The starting design is a 78-residue helical minibinder that rests mainly its first and third helices against a competence protein from Virgibacillus. All structures and effects on binding described here are computed predictions, not laboratory measurements.

Target sequence: MKKLYTITNKTKAISLHKHSTHFRSSIIEAGSEEETSCVFRPEQIIDQNCIIYGSTLKRRQIESKHILQLKNKLPVRIIPEKNIYMFPTASIKNEACIWVAYQHIRGCIERFNKTYILFKDGTDIPVEASHRSVDLQYIRTGQLVARQNDIRLFGNASFTWLN

Starting design: DDDDDFSEEEVIEALATLIGIFYILDNEGPEAALREGRAELGPLDPSRKRLYRRGFARYNRIAPNPEYAAVFQALMRQ

The two are predicted to dock like this:
């Protein structure tokens, strides 16, 4: 009776479940037409997956804050061993916040004043954030990926890239 | 006591199972958590106990919780 959703390389997005008092999260995955439900809230899923890989969401946020020099909406490295990174589309207190997996994103478009994230598998989701806000989060996450990969390959240098 | 070479996947699976039991504890209380936890874990030989202890140690070091620890210790007792 496993209650935790385990994030994998197939995980595309995690959002608040809109229709259940029991399930708090809805998850979409590459290669699946059906959503998966979980009893934990999206930020709890993120934190629990950080914990099972030896950290916490808070610690991952501190890593991201150091690298990106940001305070809010921090992208995070969840599973270093699998290069799994996700970013929130809004504040985690916002019910419209979606955690999106960086490696699955093909792009972001605007249609009829609505923003969509396009995935590499040809699907998309609507997000309640501006196109520019989503673009910024994607760029920030890419910076985090690049910096973390640089540390892994060449060791830690005390260098913070800001501006 | 560290003769077992548990894979990361095995430790993650054990940890995920324990988190499910802690959810039941939070929502249904200790009697339900013990009943469902014992059914889920089944008979525990020393190797499986070491596996669950490895998983719980990771959780408890990061997110200590006395109530979870009490239920975990009860599950490890046959």
């Amino acid at each position: 009776m496993k209650k935790l959703y385990t994030i994998t390389n197939k995980t595309k997005a995690i959002s608040l479940h809109k229709h259940s008092t029991h399930f708090r999260s809805s998850i979409i995955e590459a290669g699946s037409e059906e959503e998966t439900s979980c009893v934990f809230r999206p930020e709890q899923i993120i934190d629990q997956n950080c914990i099972i890989y030896g950290s916490t969401l808070k610690r991952r946020q501190i890593e991201s804050k150091h690298i990106l020099q940001l305070k809010n909406k921090l992208p995070v490295r969840i599973i270093p061993e699998k290069n799994i990174y996700m970013f929130p589309t809004a504040s985690i207190k916002n019910e419209a916040c979606i955690w999106v997996a960086y490696q699955h994103i093909r792009g972001c478009i605007e249609r009829f004043n609505k923003t969509y994230i396009l995935f590499k598998d040809g699907t998309d989701i609507p997000v309640e954030a501006s196109h520019r806000s989503v673009d910024l989060q994607y760029i920030r996450t890419g910076q985090l990926v690049a910096r973390q990969n640089d540390i892994r390959l060449f060791g830690n240098a005390s260098f913070t890239w800001l501006n | 006591d560290d003769d077992d070479d548990f894979s990361e996947e095995e430790v993650i699976e054990a940890l995920a199972t324990l988190i499910g039991i802690f959810y039941i504890l939070d929502n249904e209380g200790p009697e339900a958590a013990l009943r469902e936890g014992r059914a889920e874990l089944g008979p525990l030989d020393p190797s499986r106990k070491r596996l669950y202890r490895r998983g719980f140690a990771r959780y408890n070091r990061i997110a200590p919780n006395p109530e979870y620890a009490a239920v975990f210790q009860a599950l490890m007792r046959q």

In binder helix 1, Ile12 and Leu15 meet the target helix around Ile52, while Ala16, Ile19, Tyr23 and Ile24 cover the target's N-terminal segment and Val39–Phe40 loop. From helix 3, Tyr59 and Ile62 lie against target Ile51, and Arg58 hydrogen-bonds to the backbone of target Ile52.

## Variant 1

The binder replacement p.Ile12Gln puts an amide where isoleucine touches target Ile52 and Tyr53. It ranks worse than the starting design, which remains the incumbent. No reliable binding mode emerges, plausibly because a polar group suits this hydrophobic patch poorly.

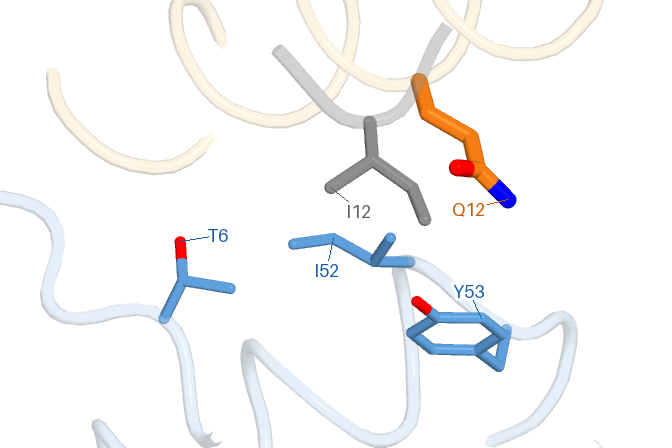
Binder p.Ile12Gln, with the old side chain gray, the new one orange and target Thr6, Ile52 and Tyr53 blue. Dashes in these pictures mark polar contacts in a single prediction; the text counts only contacts that most of the models share.

## Variant 2

In p.Gly20Phe/p.Glu36Phe, aromatic rings replace residues that only graze target Lys3 and Met1, respectively. The pair is expected to reduce affinity greatly. The binder cannot be placed with confidence; crowding at position 20 is possible, but the two effects cannot be separated.

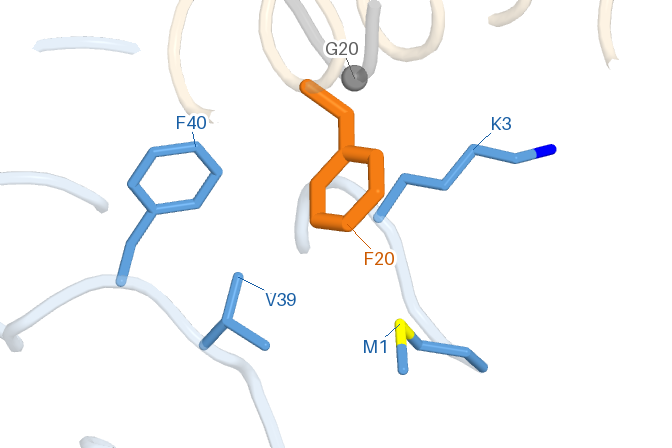
Binder p.Gly20Phe with target Met1, Lys3, Val39 and Phe40.

## Variant 3

Binder Ala16 rests on target Leu4, and p.Ala16Leu enlarges it. The variant ranks worse. Its docking is uncertain, which suggests that the helix lies too close to the target here to admit leucine.

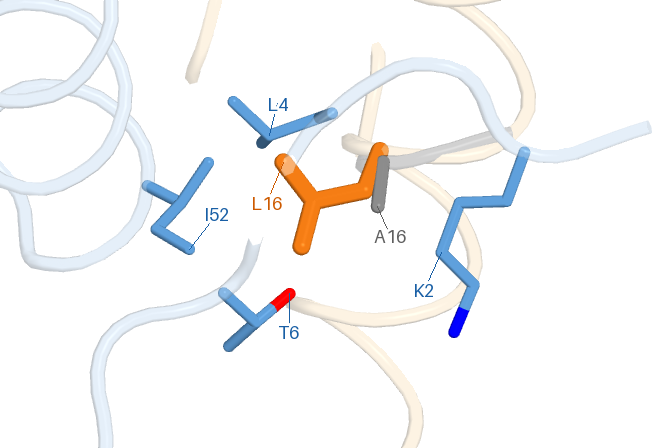
Binder p.Ala16Leu, overlaid on the earlier design's pose, with target Lys2, Leu4, Thr6 and Ile52.

## Variant 4

The pair p.Glu13Met/p.Ile21Val replaces a glutamate salt-bridged to target Lys2 and an isoleucine that brushes target Met1. It is expected to reduce affinity. No dependable interface is predicted; losing the charge pair may be responsible, although neither replacement is tested alone.

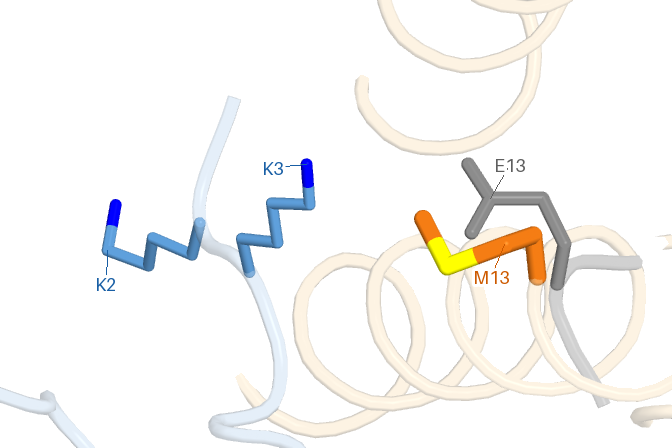
Binder p.Glu13Met beside target Lys2 and Lys3.

## Variant 5

With p.Tyr23Ile, a branched aliphatic group replaces the helix 1 ring that contacts target Lys3, Val39 and Phe40. This ranks far better and becomes the incumbent.

Ile23 keeps only the Phe40 contact, and the binder shifts. Binder Ile12 reaches target Thr6, Ala16 meets target Lys3, and Glu13 moves its salt bridge from target Lys2 to Lys3. Binder Ile19 leaves target Phe40, and Glu40 loses its hydrogen bond to the target Met1 backbone. The gain probably reflects this overall reseating.

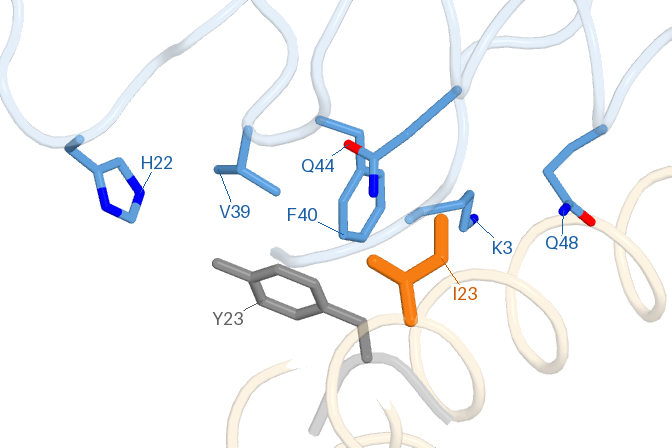
Binder p.Tyr23Ile with nearby target residues including Lys3, Val39 and Phe40.

## Variant 6

The replacements p.Ala16Asp/p.Tyr59His alter both main helices. Binder Ala16 touches target Lys3 and Leu4, sharing a backbone hydrogen bond with the latter, while Tyr59 hydrogen-bonds to target Gln48 and leans on Ile51. A large reduction in affinity is expected, and no convincing complex forms. Burying a charge at 16 or shortening the reach at 59 could each contribute.

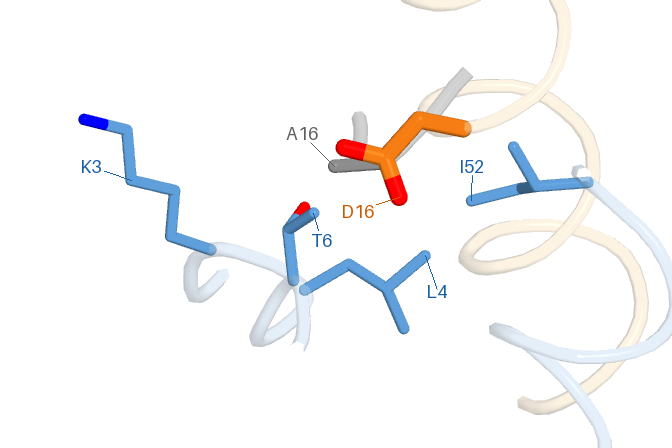
Binder p.Ala16Asp with target Lys3, Leu4, Thr6 and Ile52.

## Variant 7

Binder Gly20, in marginal contact with target Lys2 and Phe40, gains a methyl group through p.Gly20Ala. The result ranks far worse. Ala20 rests on Phe40, but binder Ala16 loses target Lys3 and Ile24 loses target Lys2. Even a methyl group seems to wedge the target's N-terminal segment away.

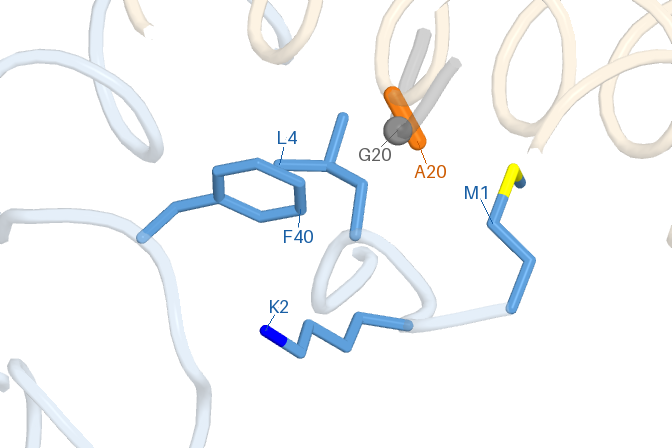
Binder p.Gly20Ala with target Met1, Lys2, Leu4 and Phe40.

## Variant 8

In helix 3, p.Ile62Tyr replaces a side chain nestled against target Ile51, Gly54 and Ser55. This is expected to reduce affinity. Tyrosine retains only the Gly54 contact, so its long ring probably fits poorly where the target helix gives way to a loop.

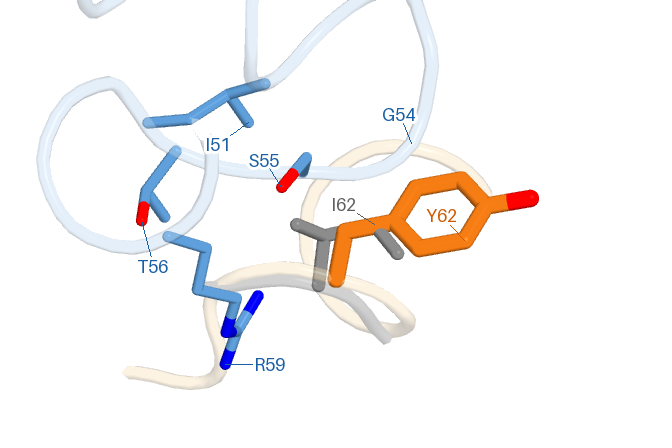
Binder p.Ile62Tyr with target Ile51, Gly54, Ser55, Thr56 and Arg59.

## Variant 9

Two isoleucines are trimmed in p.Ile12Val/p.Ile62Val; the first touches target Thr6 and Tyr53, the second target Ile51, Gly54 and Ser55. The variant ranks better, and both replacements are carried forward.

Val12 contacts target Thr6 and Ile52. Val62 preserves its predecessor's contacts and adds a hydrogen bond from its backbone to target Arg59. Smaller branched groups may allow a closer approach while staying hydrophobic, though neither can be credited individually.

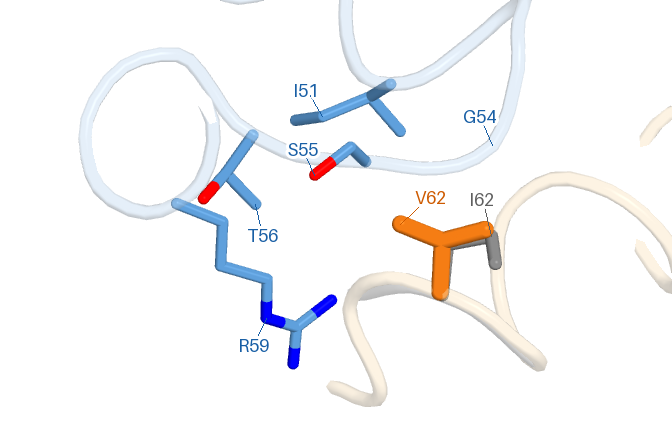
Binder p.Ile62Val with target Ile51, Gly54, Ser55, Thr56 and Arg59.

## Variant 10

The replacement p.Tyr59Trp installs an indole in place of the phenol that engages target Gln48 and Ile51. Predicted affinity falls sharply. The binder finds no well-defined position, perhaps because the broader ring cannot reproduce tyrosine's hydrogen-bond geometry.

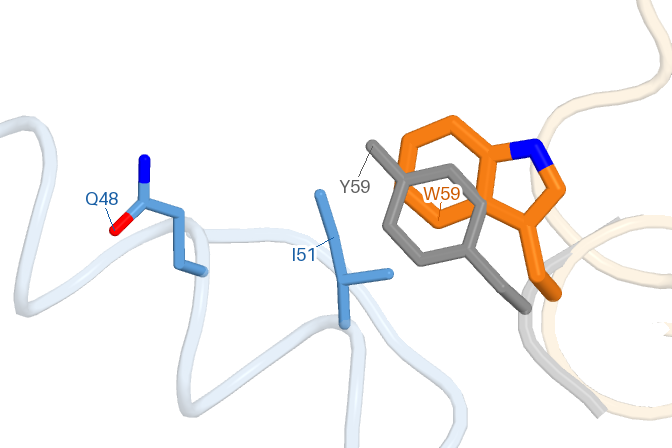
Binder p.Tyr59Trp beside target Gln48 and Ile51.

## Variant 11

In p.Leu15Phe/p.Tyr59Met, the leucine on target Ile52 becomes aromatic, and the tyrosine at target Gln48 and Ile51 becomes a flexible thioether. The combination ranks far worse and yields no trustworthy arrangement. Methionine lacks the hydroxyl and phenylalanine may crowd Ile52, so either could be responsible.

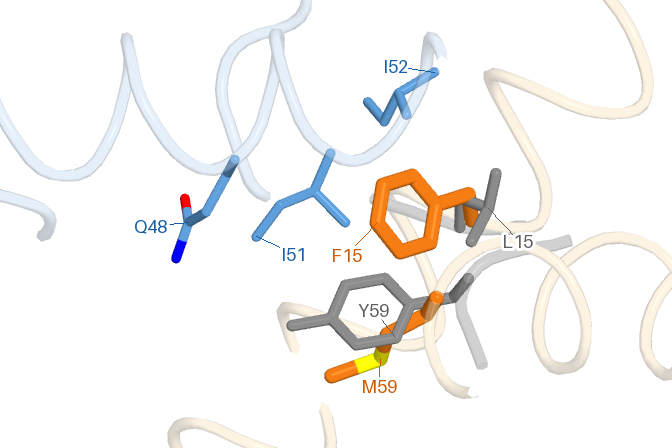
Binder p.Leu15Phe/p.Tyr59Met with target Gln48, Ile51 and Ile52.

## Variant 12

The pair p.Gly20Val/p.Tyr68His changes the glycine skimming target Lys2 and Phe40, along with a helix 4 tyrosine that has no consistent target contact. It is expected to reduce affinity substantially.

Val20 meets target Met1, Lys2 and Phe40, while His68 makes no lasting contact. Binder Ile19 gains target Ile51, binder Ile24 and Glu40 gain target Met1, and binder Glu8 moves away from the like charge of target Glu81. However, Val12 loses target Thr6, and the Glu13 salt bridge to target Lys3 breaks. As with alanine, bulk at 20 probably displaces more useful interactions, although His68 may also contribute.

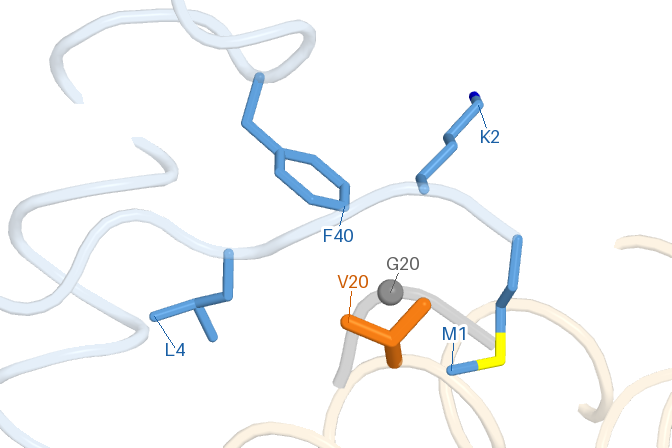
Binder p.Gly20Val with target Met1, Lys2, Leu4 and Phe40.

## Variant 13

Binder Val62 contacts target Ile51, Gly54 and Ser55 and hydrogen-bonds through its backbone to target Arg59; p.Val62Leu lengthens it. This ranks far worse. Placement becomes uncertain, suggesting that the site prefers a compact side chain branched near the backbone.

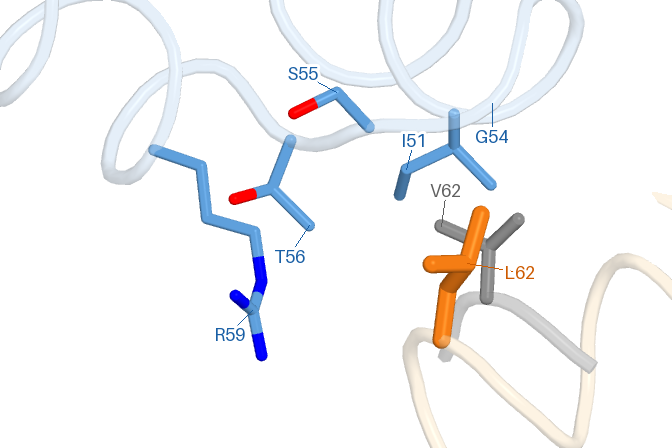
Binder p.Val62Leu with target Ile51, Gly54, Ser55, Thr56 and Arg59.

## Variant 14

The replacement p.Ile23Trp puts a large aromatic group where isoleucine touches target Phe40. It is expected to enhance affinity, and the variant becomes the incumbent.

Trp23 spans target Lys2, Val39 and Phe40. Binder Ile19 regains Phe40, and binder Glu8 no longer lies near target Glu81. The indole probably covers this loop surface more fully. Because tyrosine ranks below isoleucine here, shape and seating seem to matter more than aromaticity alone.

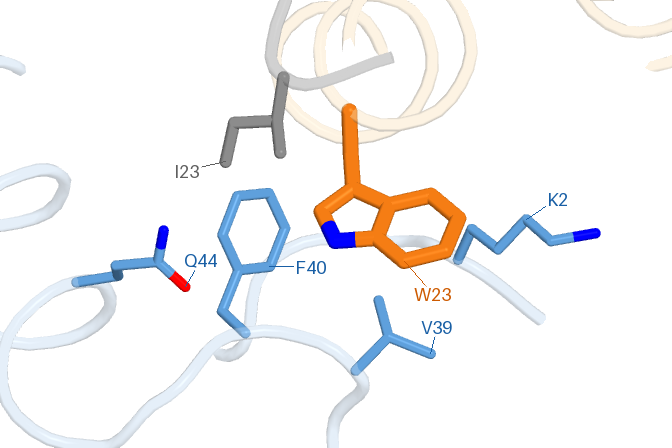
Binder p.Ile23Trp with target Lys2, Val39, Phe40 and Gln44.

## Variant 15

Made on its own, p.Tyr59His shortens the side chain that hydrogen-bonds to target Gln48 and lies against both Gln48 and Ile51. The variant ranks far worse. His59 keeps only Ile51. Binder Ala16 and Ile24 gain contacts with target Leu4 and Met1, respectively, but Val12 loses target Thr6 and Glu13 disengages from target Lys3. The link to Gln48 may therefore help position the whole binder.

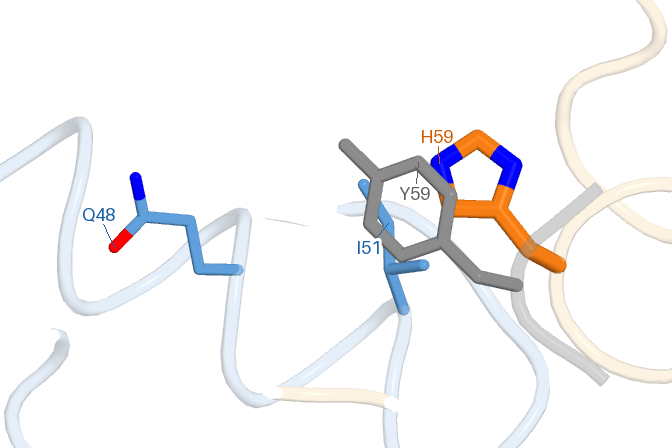
Binder p.Tyr59His beside target Gln48 and Ile51.

## Resulting design

The best design overall is variant 14, which carries p.Ile12Val/p.Tyr23Trp/p.Ile62Val relative to the start. It ranks far better than the starting design and has a confidently predicted interface.

Final sequence: DDDDDFSEEEVVEALATLIGIFWILDNEGPEAALREGRAELGPLDPSRKRLYRRGFARYNRVAPNPEYAAVFQALMRQ

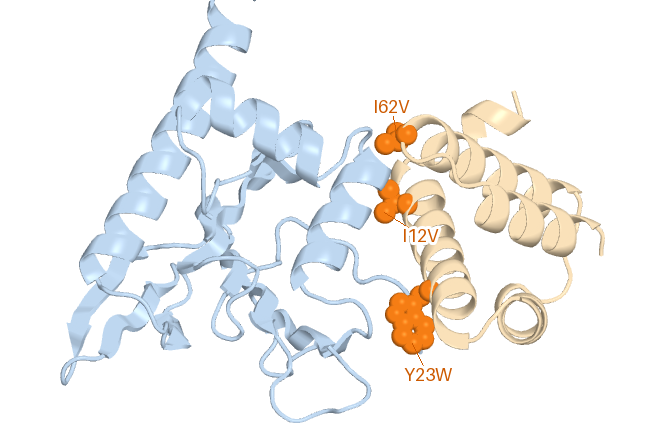
The whole final complex, with the target pale blue, the binder pale orange and side chains that differ from the start as orange spheres.

The predictions favor a hydrophobic face on binder helix 1. Val12, Leu15 and Ile19 gather around target Ile52, and position 23 covers target Phe40, with tryptophan the best residue tried. Acidic side chains complement the target's N-terminal lysines: binder Glu13 pairs with Lys3, and Glu28 and Glu36 with Lys2. On helix 3, the favored arrangement has Tyr59 hydrogen-bonded to target Gln48, Arg58 bonded to the target Ile52 backbone, and a compact β-branched residue such as valine at 62 against target Ile51, Gly54 and Ser55.

The predictions argue against a polar residue at binder position 12, leucine or tyrosine at 62, and exchanging Tyr59. They also favor leaving Ala16 and Gly20 small, since added bulk appears to unsettle the fit against the target's N-terminal segment even when it creates new contacts.